# A nanobody against a heavy-metal-associated domain

The most distinctive residue of this site is a cysteine in a loop, the first of the Cys-X-X-Cys motif typical of heavy-metal-associated domains. The target was a protein from Saliphagus containing such a domain, and the binder was a 122-residue nanobody. None of the binders was made or assayed, so all structures and binding effects here are predictions.

Target sequence: MNEYTVRVDGMECQGCERVIRSRLTDLPGVTDVVPDADTGEVRVYGDPTRDRIRETIVDAGYDPST

Starting nanobody: EVQLQASGGGFVQPGGSLRLSCAASGATPKYGHMGWFRQAPGKEREFVSAITLTSIRRHYYADSVKGRFTISRDNSKNTVYLQMNSLRAEDTATYYCAWYFGGYDSPEYAYWGQGTQVTVSS

Computed backbone of the complex, before any changes:
Amino acid sequence: MNEYTVRVDGMECQGCERVIRSRLTDLPGVTDVVPDADTGEVRVYGDPTRDRIRETIVDAGYDPST
Amino acid sequence: EVQLQASGGGFVQPGGSLRLSCAASGATPKYGHMGWFRQAPGKEREFVSAITLTSIRRHYYADSVKGRFTISRDNSKNTVYLQMNSLRAEDTATYYCAWYFGGYDSPEYAYWGQGTQVTVSS
Repeated sequence: MNEYTVRVDGMECQGCERVIRSRLTDLPGVTDVVPDADTGEVRVYGDPTRDRIRETIVDAGYDPST
Repeated sequence: EVQLQASGGGFVQPGGSLRLSCAASGATPKYGHMGWFRQAPGKEREFVSAITLTSIRRHYYADSVKGRFTISRDNSKNTVYLQMNSLRAEDTATYYCAWYFGGYDSPEYAYWGQGTQVTVSS
């Protein structure tokens, strides 16, 4: 069980937080997702790969800057 | 507040071509997808094509339009075009432009433009 922190450019409101939470929660191995539009960071818990997290963010229309 | 203006629809015979434009004003979209959906009378709105606005530019097409439609974005990144070639009667619909987030074919958070009518008939 791991914790990943990813900075997400474009996640600026609650609507965007909900999109990010929904998309990342659907990934296999993810146990929790905590997006924060105020900081632009998303914490992801579980056993996804970092590449899958980043690809999911890009597919939803955001830019993972880390 | 962003406003999307779709234009370029019209009446055309089968086999003809049209070019749709979607111009954004009020803000410059930098993230998400811009794309086209269409709805014919009595049918559900369906995905046509989209382009991702981030630095990684991805292009998507519904199977029904692959090889006939081409989506593009100009250097200003404020306008998206849909080149529609080899038009068929089943392409007749109102075409809606959107700026949105979520799946490329399944908007979860979206701004919609007004529709532009495309009618393909002999």

Numbering is sequential along each chain and follows no antibody scheme. On the target, the cysteine, C13, lay near a helix carrying C16, V19 and R23. A second helix presented E55, D59 and A60, and led through G61 and Y62 to a strand bearing D63, near D9. Every edit was made in the nanobody and judged against the template, the best design up to that point.

## The target's backbone at A60 and G61

Trial 1 made G32→T in CDR1 and E108→D in CDR3, which likely disfavored complex formation strongly. G32 had formed a backbone-to-backbone hydrogen bond with target G61, and E108 a salt bridge with target R23. The variant had no reliable pose. Threonine may have crowded the close backbone approach, but the two edits could not be separated.

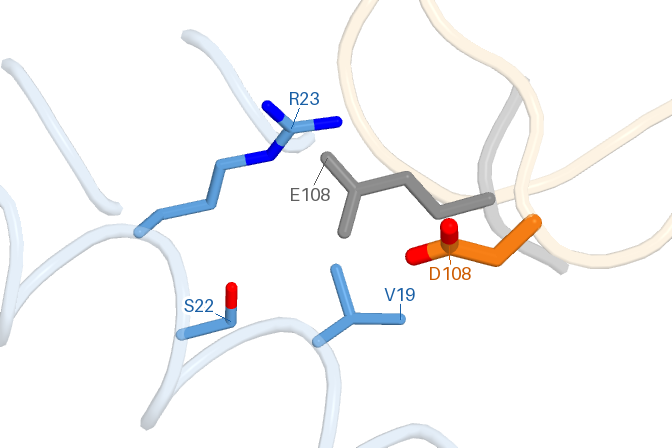
E108→D near target V19, S22 and R23, with the old side chain gray, the new one orange and target residues blue. These views use one predicted model apiece and draw its polar contacts as dashes; a bond that most other predictions lack is treated as absent in the text.

Trial 2 paired G102→V with Y109→F in CDR3, a combination predicted to be affinity-reducing. The backbone of G102 had bonded to that of target A60, while Y109 rested on target C13. No convincing complex emerged. A branched valine could obstruct the backbone pairing, though the lost tyrosine hydroxyl might also have mattered.

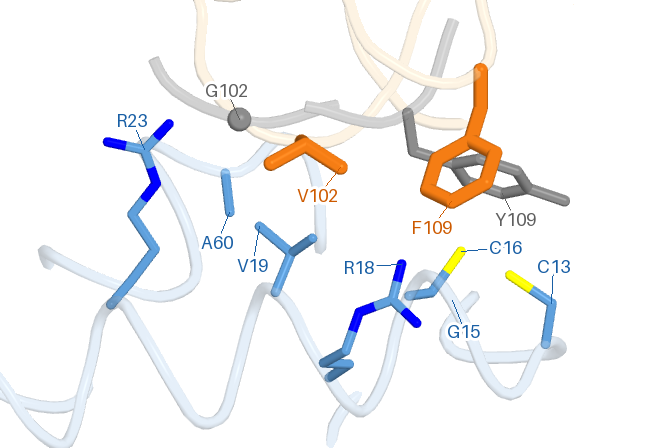
G102→V and Y109→F with target C13, V19, R23 and A60.

## CDR3 at the target's cysteines

Trial 3 introduced F101→Y, and predicted affinity was higher than the template's. Phenylalanine had lain against target V19 and Y62; tyrosine kept both and reached C13 and C16. Elsewhere, binder Y31 gained contact with target E12, and binder E108 a hydrogen bond to target S22. The slightly longer side chain apparently filled this mostly nonpolar patch more completely. The variant became the template.

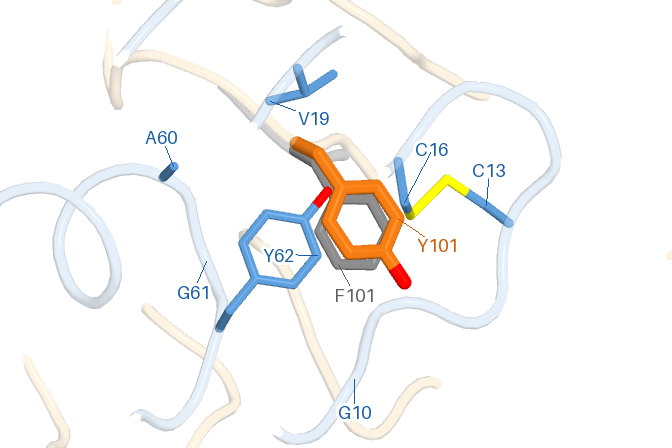
F101→Y among target C13, C16, V19 and Y62.

Trial 4 tried Y101→N, and the complex was likely far looser than the template's. Asparagine touched target V19 and hydrogen-bonded to Y62 but reached neither cysteine. Binder Y31 also shifted from target D9, G10 and E12 toward C16 and Y62. A small amide seemed a poor substitute for the broad face of a ring, even with a new hydrogen bond.

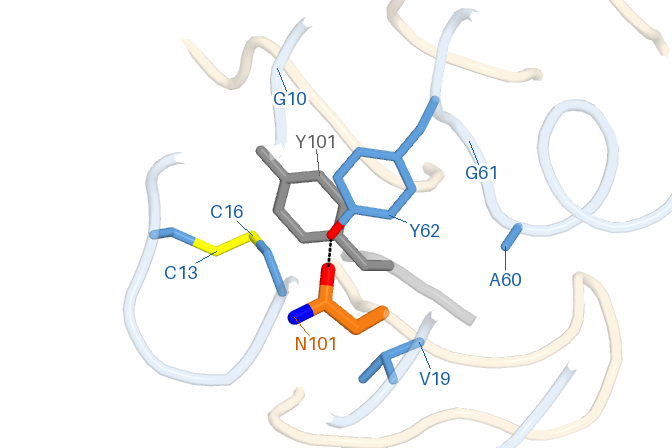
Y101→N among target C13, C16, V19 and Y62.

## CDR1 and CDR2 along the target's acidic edge

Trial 5 combined Y31→F and H33→L in CDR1 with Y104→P in CDR3, making for a better predicted binder. F31 kept the tyrosine's contacts with target D9, G10, E12 and D63. L33 exchanged a hydrogen bond to the backbone of target D59 for packing on G61, and P104 settled against D59, which the tyrosine had only grazed. Binder I56 and Y60 gained contacts with target P64 and D59, respectively, although binder Y101 lost target C16 and V19. No single edit could be credited, and all three were carried forward.

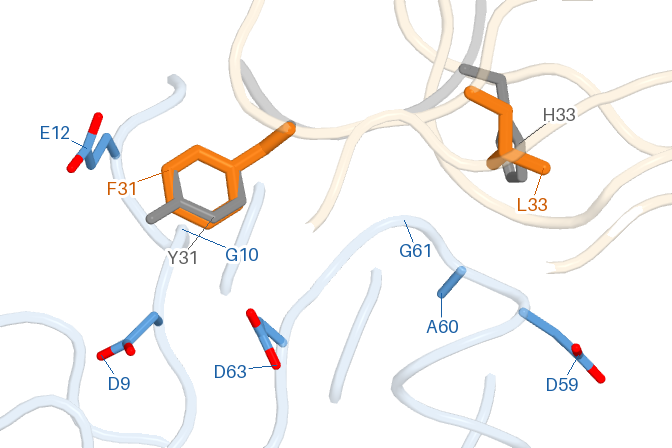
Y31→F and H33→L beside target D9, G10, E12, D59, G61 and D63.

Trial 6 made F31→Y and, in CDR2, S55→R, which likely left complex formation about unaffected. The restored tyrosine lost target E12. Serine had hydrogen-bonded to target D63, whereas arginine only brushed it, so the new positive charge found no steady partner in this model. The template was retained.

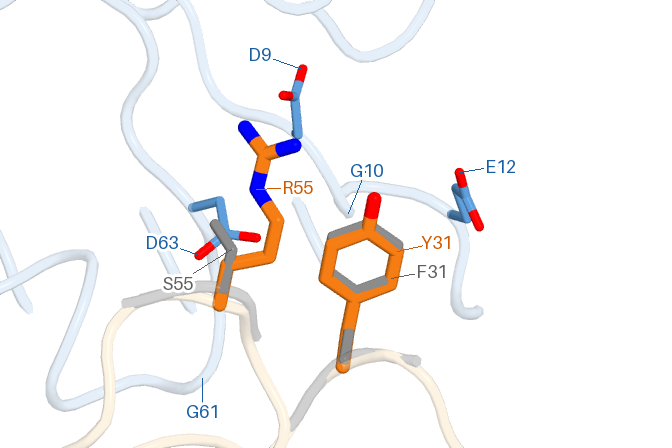
F31→Y and S55→R near target D9, G10, E12 and D63.

Trial 7 brought T52→S and I56→V to CDR2, and the prediction marked them as affinity-reducing. S52 lost the threonine's faint touch on target V58, while V56 kept V58 but no longer reached target P64. Binder E108 also lost its salt bridge with target R23. Each edit removed a carbon, and thinner nonpolar packing plausibly outweighed the few contacts gained elsewhere.

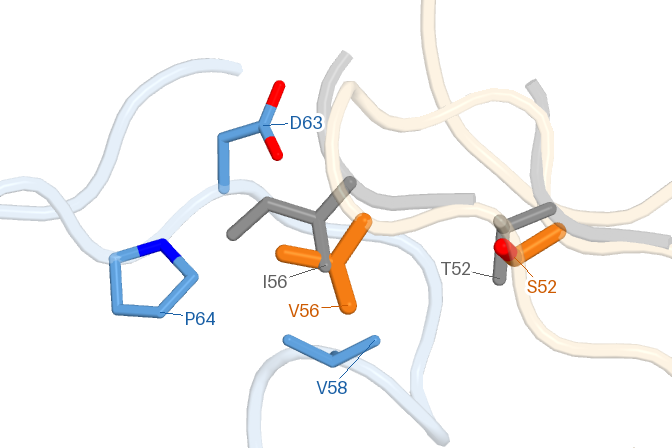
T52→S and I56→V near target V58, D63 and P64.

## The binder's glycines and their neighbors

Trial 8 made F31→L, G102→E and Y109→F, and predicted affinity was far lower than the template's. F31 had covered the target's D9 to E12 stretch, G102 had made backbone hydrogen bonds with target A60 and R23, and Y109 had lain on target G15 and V19. The variant could not be placed with confidence. Glutamate may have lacked room at position 102, but it was not tested alone.

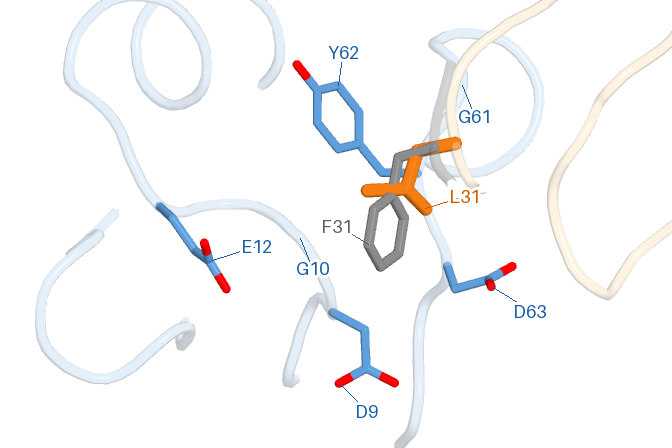
F31→L beside target D9, G10, E12 and D63.

Trial 9 combined L33→T, G102→L and Y109→W, giving a complex that was likely much looser. The edits altered the residue lying on target G61, added bulk opposite target A60 and enlarged the ring over target G15 and V19. No dependable pose was found, as with the other replacements of G102, suggesting that the glycine's small size mattered.

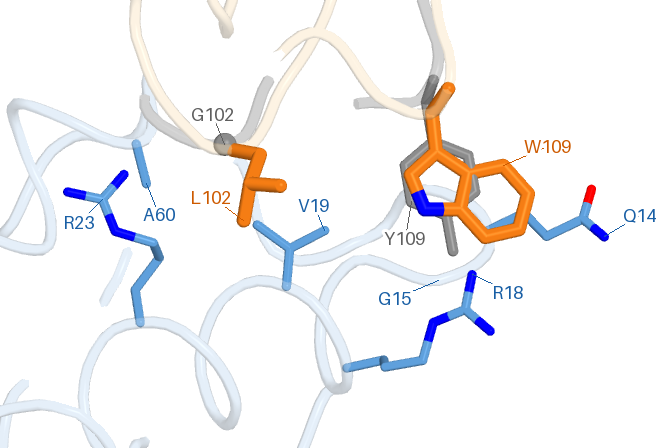
G102→L and Y109→W with target G15, V19, R23 and A60.

Trial 10 paired G32→H with I56→W, making for a far worse predicted binder. G32 had paired with the backbone of target G61, and I56 had fitted against target V58 and P64. The modelled binding mode became uncertain. Either ring could have been too large for the space it inherited.

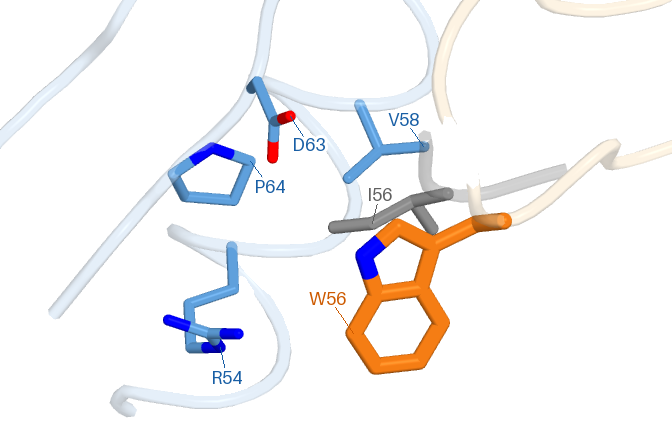
I56→W near target V58, D63 and P64, with the variant laid onto the template's pose.

Trial 11 changed G103→E in CDR3, which likely disfavored complex formation. Glycine had made only glancing contacts, and glutamate formed a salt bridge with target R23. However, binder E108 lost its own bridge to R23, binder S106 lost its backbone hydrogen bond there, and binder P104 left target D59. The new carboxylate appeared to compete for an arginine that was already engaged.

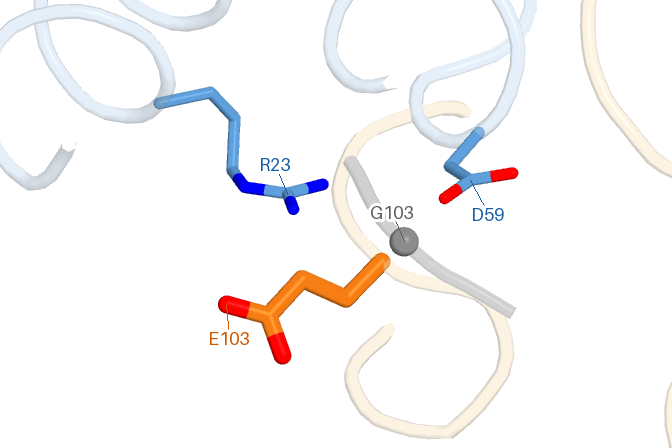
G103→E with target R23 and D59.

## The target's R23 and D63

Trial 12 joined S55→R with E108→D, and the pair was predicted to be affinity-enhancing. In place of serine's hydrogen bond to target D63, R55 formed salt bridges with both D9 and D63, packed against D63 and made a backbone hydrogen bond to it. D108 preserved the contacts with target V19 and R23. Binder S106 added a hydrogen bond to target R23, and binder Y101 regained target C16 and V19. Arginine suited the paired carboxylates, yet it had not engaged them in trial 6, so its fit probably depended on the surrounding residues. Both edits entered the template.

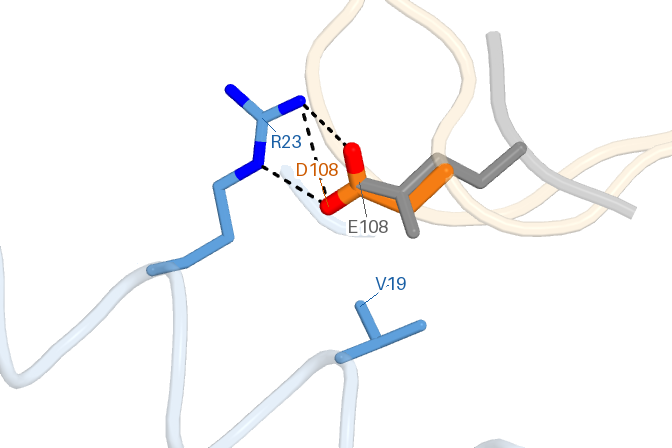
E108→D beside target V19 and R23.

Trial 13 made L33→A, G102→E and Y109→F, and predicted affinity fell far below the template's. L33 had by now only skimmed target D59 to G61, G102 still paired with target A60, and Y109 lay on target C13 and G15. No trustworthy pose resulted. Crowding at position 102 was again plausible, though the other edits could have contributed.

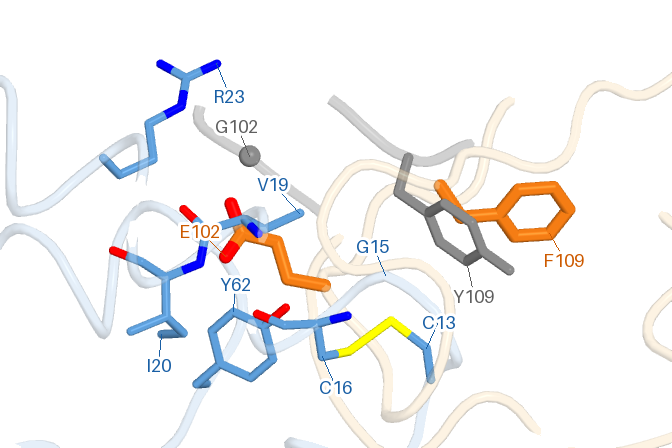
G102→E and Y109→F near target C13, G15, V19 and R23, with the variant laid onto the template's pose.

Trial 14 combined R55→V with Y109→F, and the complex was likely looser than the template's. Valine lost both salt bridges and scarcely reached target D63. F109 left target C13 and G15 for a marginal contact with V19, and binder Y101 lost target C16 and V19. Both the charged and the aromatic contacts suffered, so neither edit could be singled out.

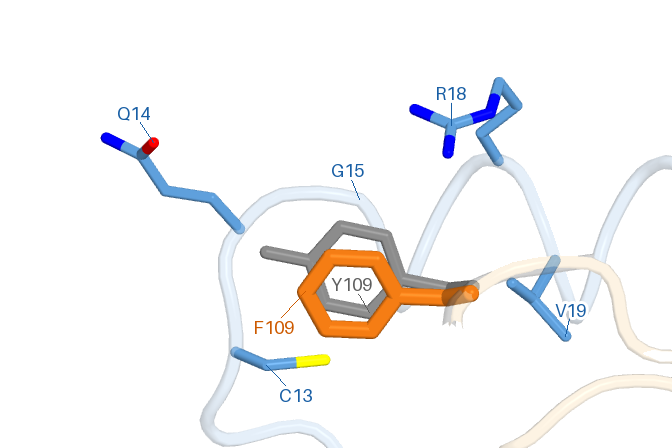
Y109→F near target C13, G15 and V19.

Trial 15 tried T54→L in CDR2, making for a worse predicted binder. Threonine had sat against target Y62 and D63; leucine kept Y62 but moved toward V58 and G61. Next door, binder R55 lost its salt bridge and backbone hydrogen bond to target D63. The larger side chain probably displaced the loop, costing more than its own packing returned.

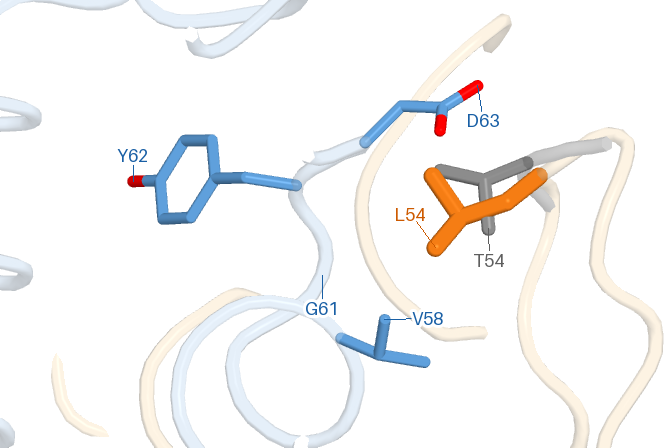
T54→L among target V58, G61, Y62 and D63.

## The target's surface from V58 to P64

Trial 16 made G32→L, L33→Q and I56→Y, which likely disfavored complex formation strongly. These edits put a side chain at the backbone pairing with target G61, a polar amide beside it and a ring against target V58 and P64. The complex could not be modelled reliably. That matched the other G32 replacements, although each had come with further edits.

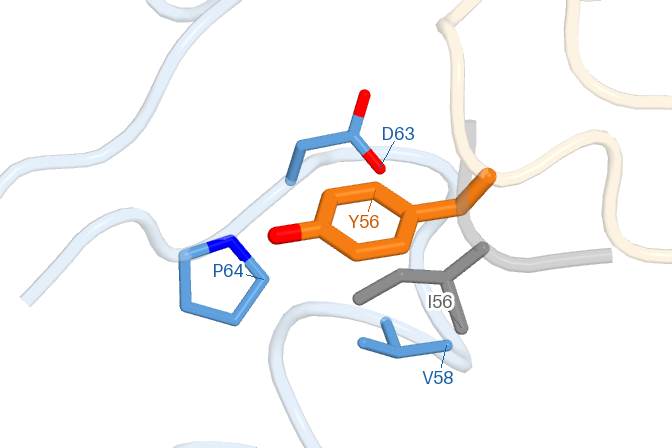
I56→Y near target V58, D63 and P64, with the variant laid onto the template's pose.

Trial 17 introduced L33→G alone, predicted to be strongly affinity-reducing. Leucine had made only slight contact with target D59, A60 and G61, and glycine made no lasting contact. Binder F31 lost target E12, and binder Y101 lost target C16 and V19. Position 33's own contacts did not explain so large an effect; its side chain may have supported the neighboring loops.

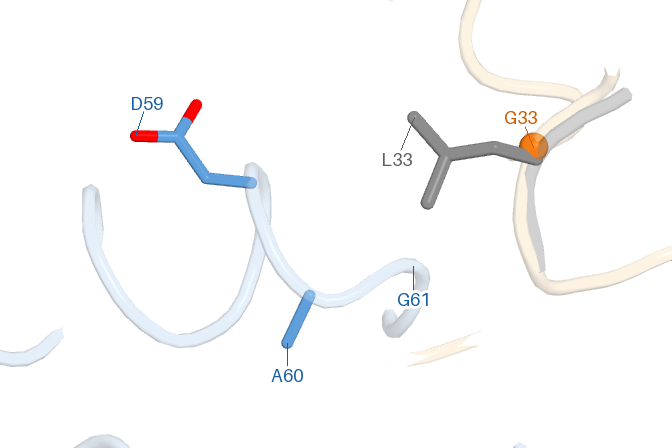
L33→G opposite target D59, A60 and G61.

Trial 18 made R55→I, and predicted affinity was lower than the template's. Isoleucine retained the backbone hydrogen bond to target D63 but could not replace the salt bridges with D9 and D63. Binder S106 also lost its bonds to target R23, and binder Y101 its contact with target C16. This single edit isolated arginine's advantage over isoleucine, probably a matter of charge and reach.

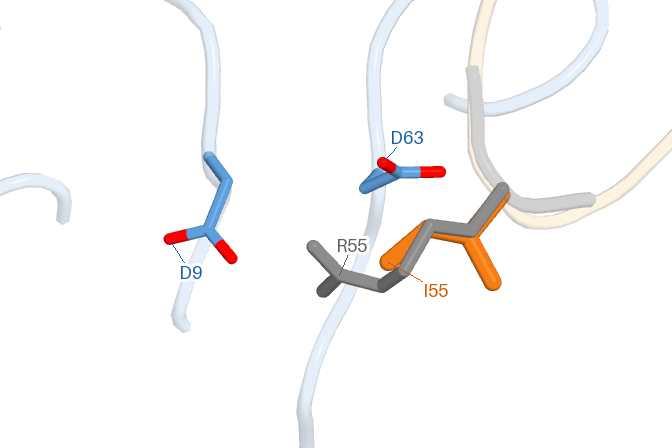
R55→I beside target D9 and D63.

Trial 19 combined F31→V, R55→L and, in CDR3, S106→R, and the complex was likely far looser. V31 only grazed target G10 and G61, while L55 kept just the backbone bond to target D63. R106 found a salt bridge with target D26 but brought positive charge close to R23, where serine had hydrogen-bonded. Binder D108 and R58 lost their bridges to target R23 and D59, respectively. Lost packing, lost charge pairs and repulsion may all have contributed.

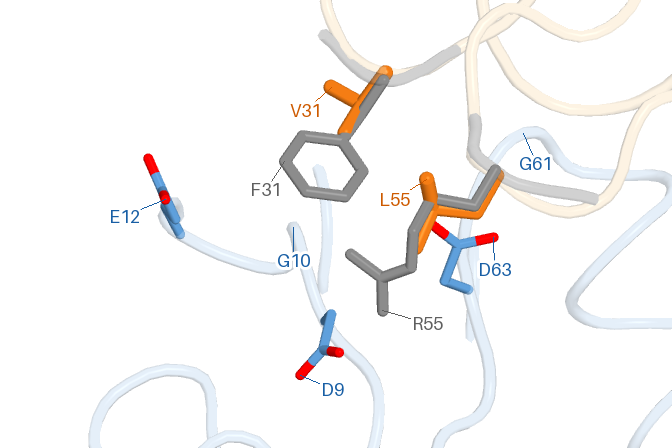
F31→V and R55→L near target D9, G10, E12, G61 and D63.

## The whole interface

The best design came from trial 12 and carried Y31→F, H33→L, S55→R, F101→Y, Y104→P and E108→D. Its interface was modelled with confidence, and it was predicted to bind far better than the starting nanobody.

Final nanobody: EVQLQASGGGFVQPGGSLRLSCAASGATPKFGLMGWFRQAPGKEREFVSAITLTRIRRHYYADSVKGRFTISRDNSKNTVYLQMNSLRAEDTATYYCAWYYGGPDSPDYAYWGQGTQVTVSS

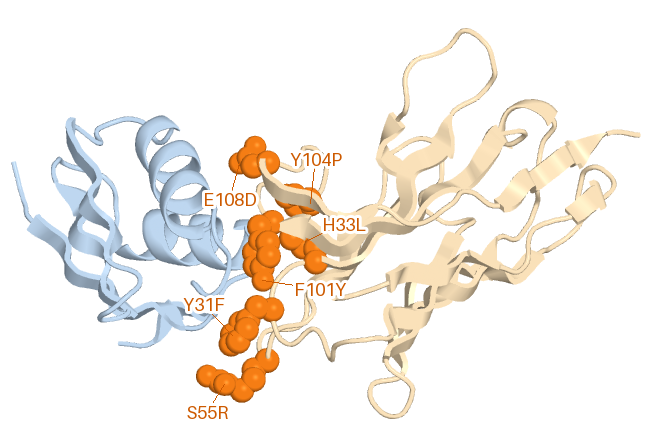
The final complex, with the target pale blue, the binder pale orange and side chains that differ from the start as orange spheres.

The predictions favored binder glycines at 32 and 102, pairing backbone to backbone with target G61 and A60; every variant replacing either fared worse, though always with other edits present. Around these, they favored aromatic rings: Y101 across target C13, C16, V19 and Y62, Y109 on target C13 and G15, and F31 over target D9, G10 and E12. Compact T54 suited target Y62 and D63, I56 covered target V58 and P64, and L33 mattered despite little direct contact.

The favored charges complemented the target's: binder R55 at D9 and D63, binder R58 at D59, and binder D108, assisted by S106, at R23. The predictions argued against a small polar residue at 101, glycine at 33, leucine at 54 and an aliphatic replacement for R55. Near target R23 they disfavored a competing carboxylate at 103 and, less certainly, a positive charge at 106.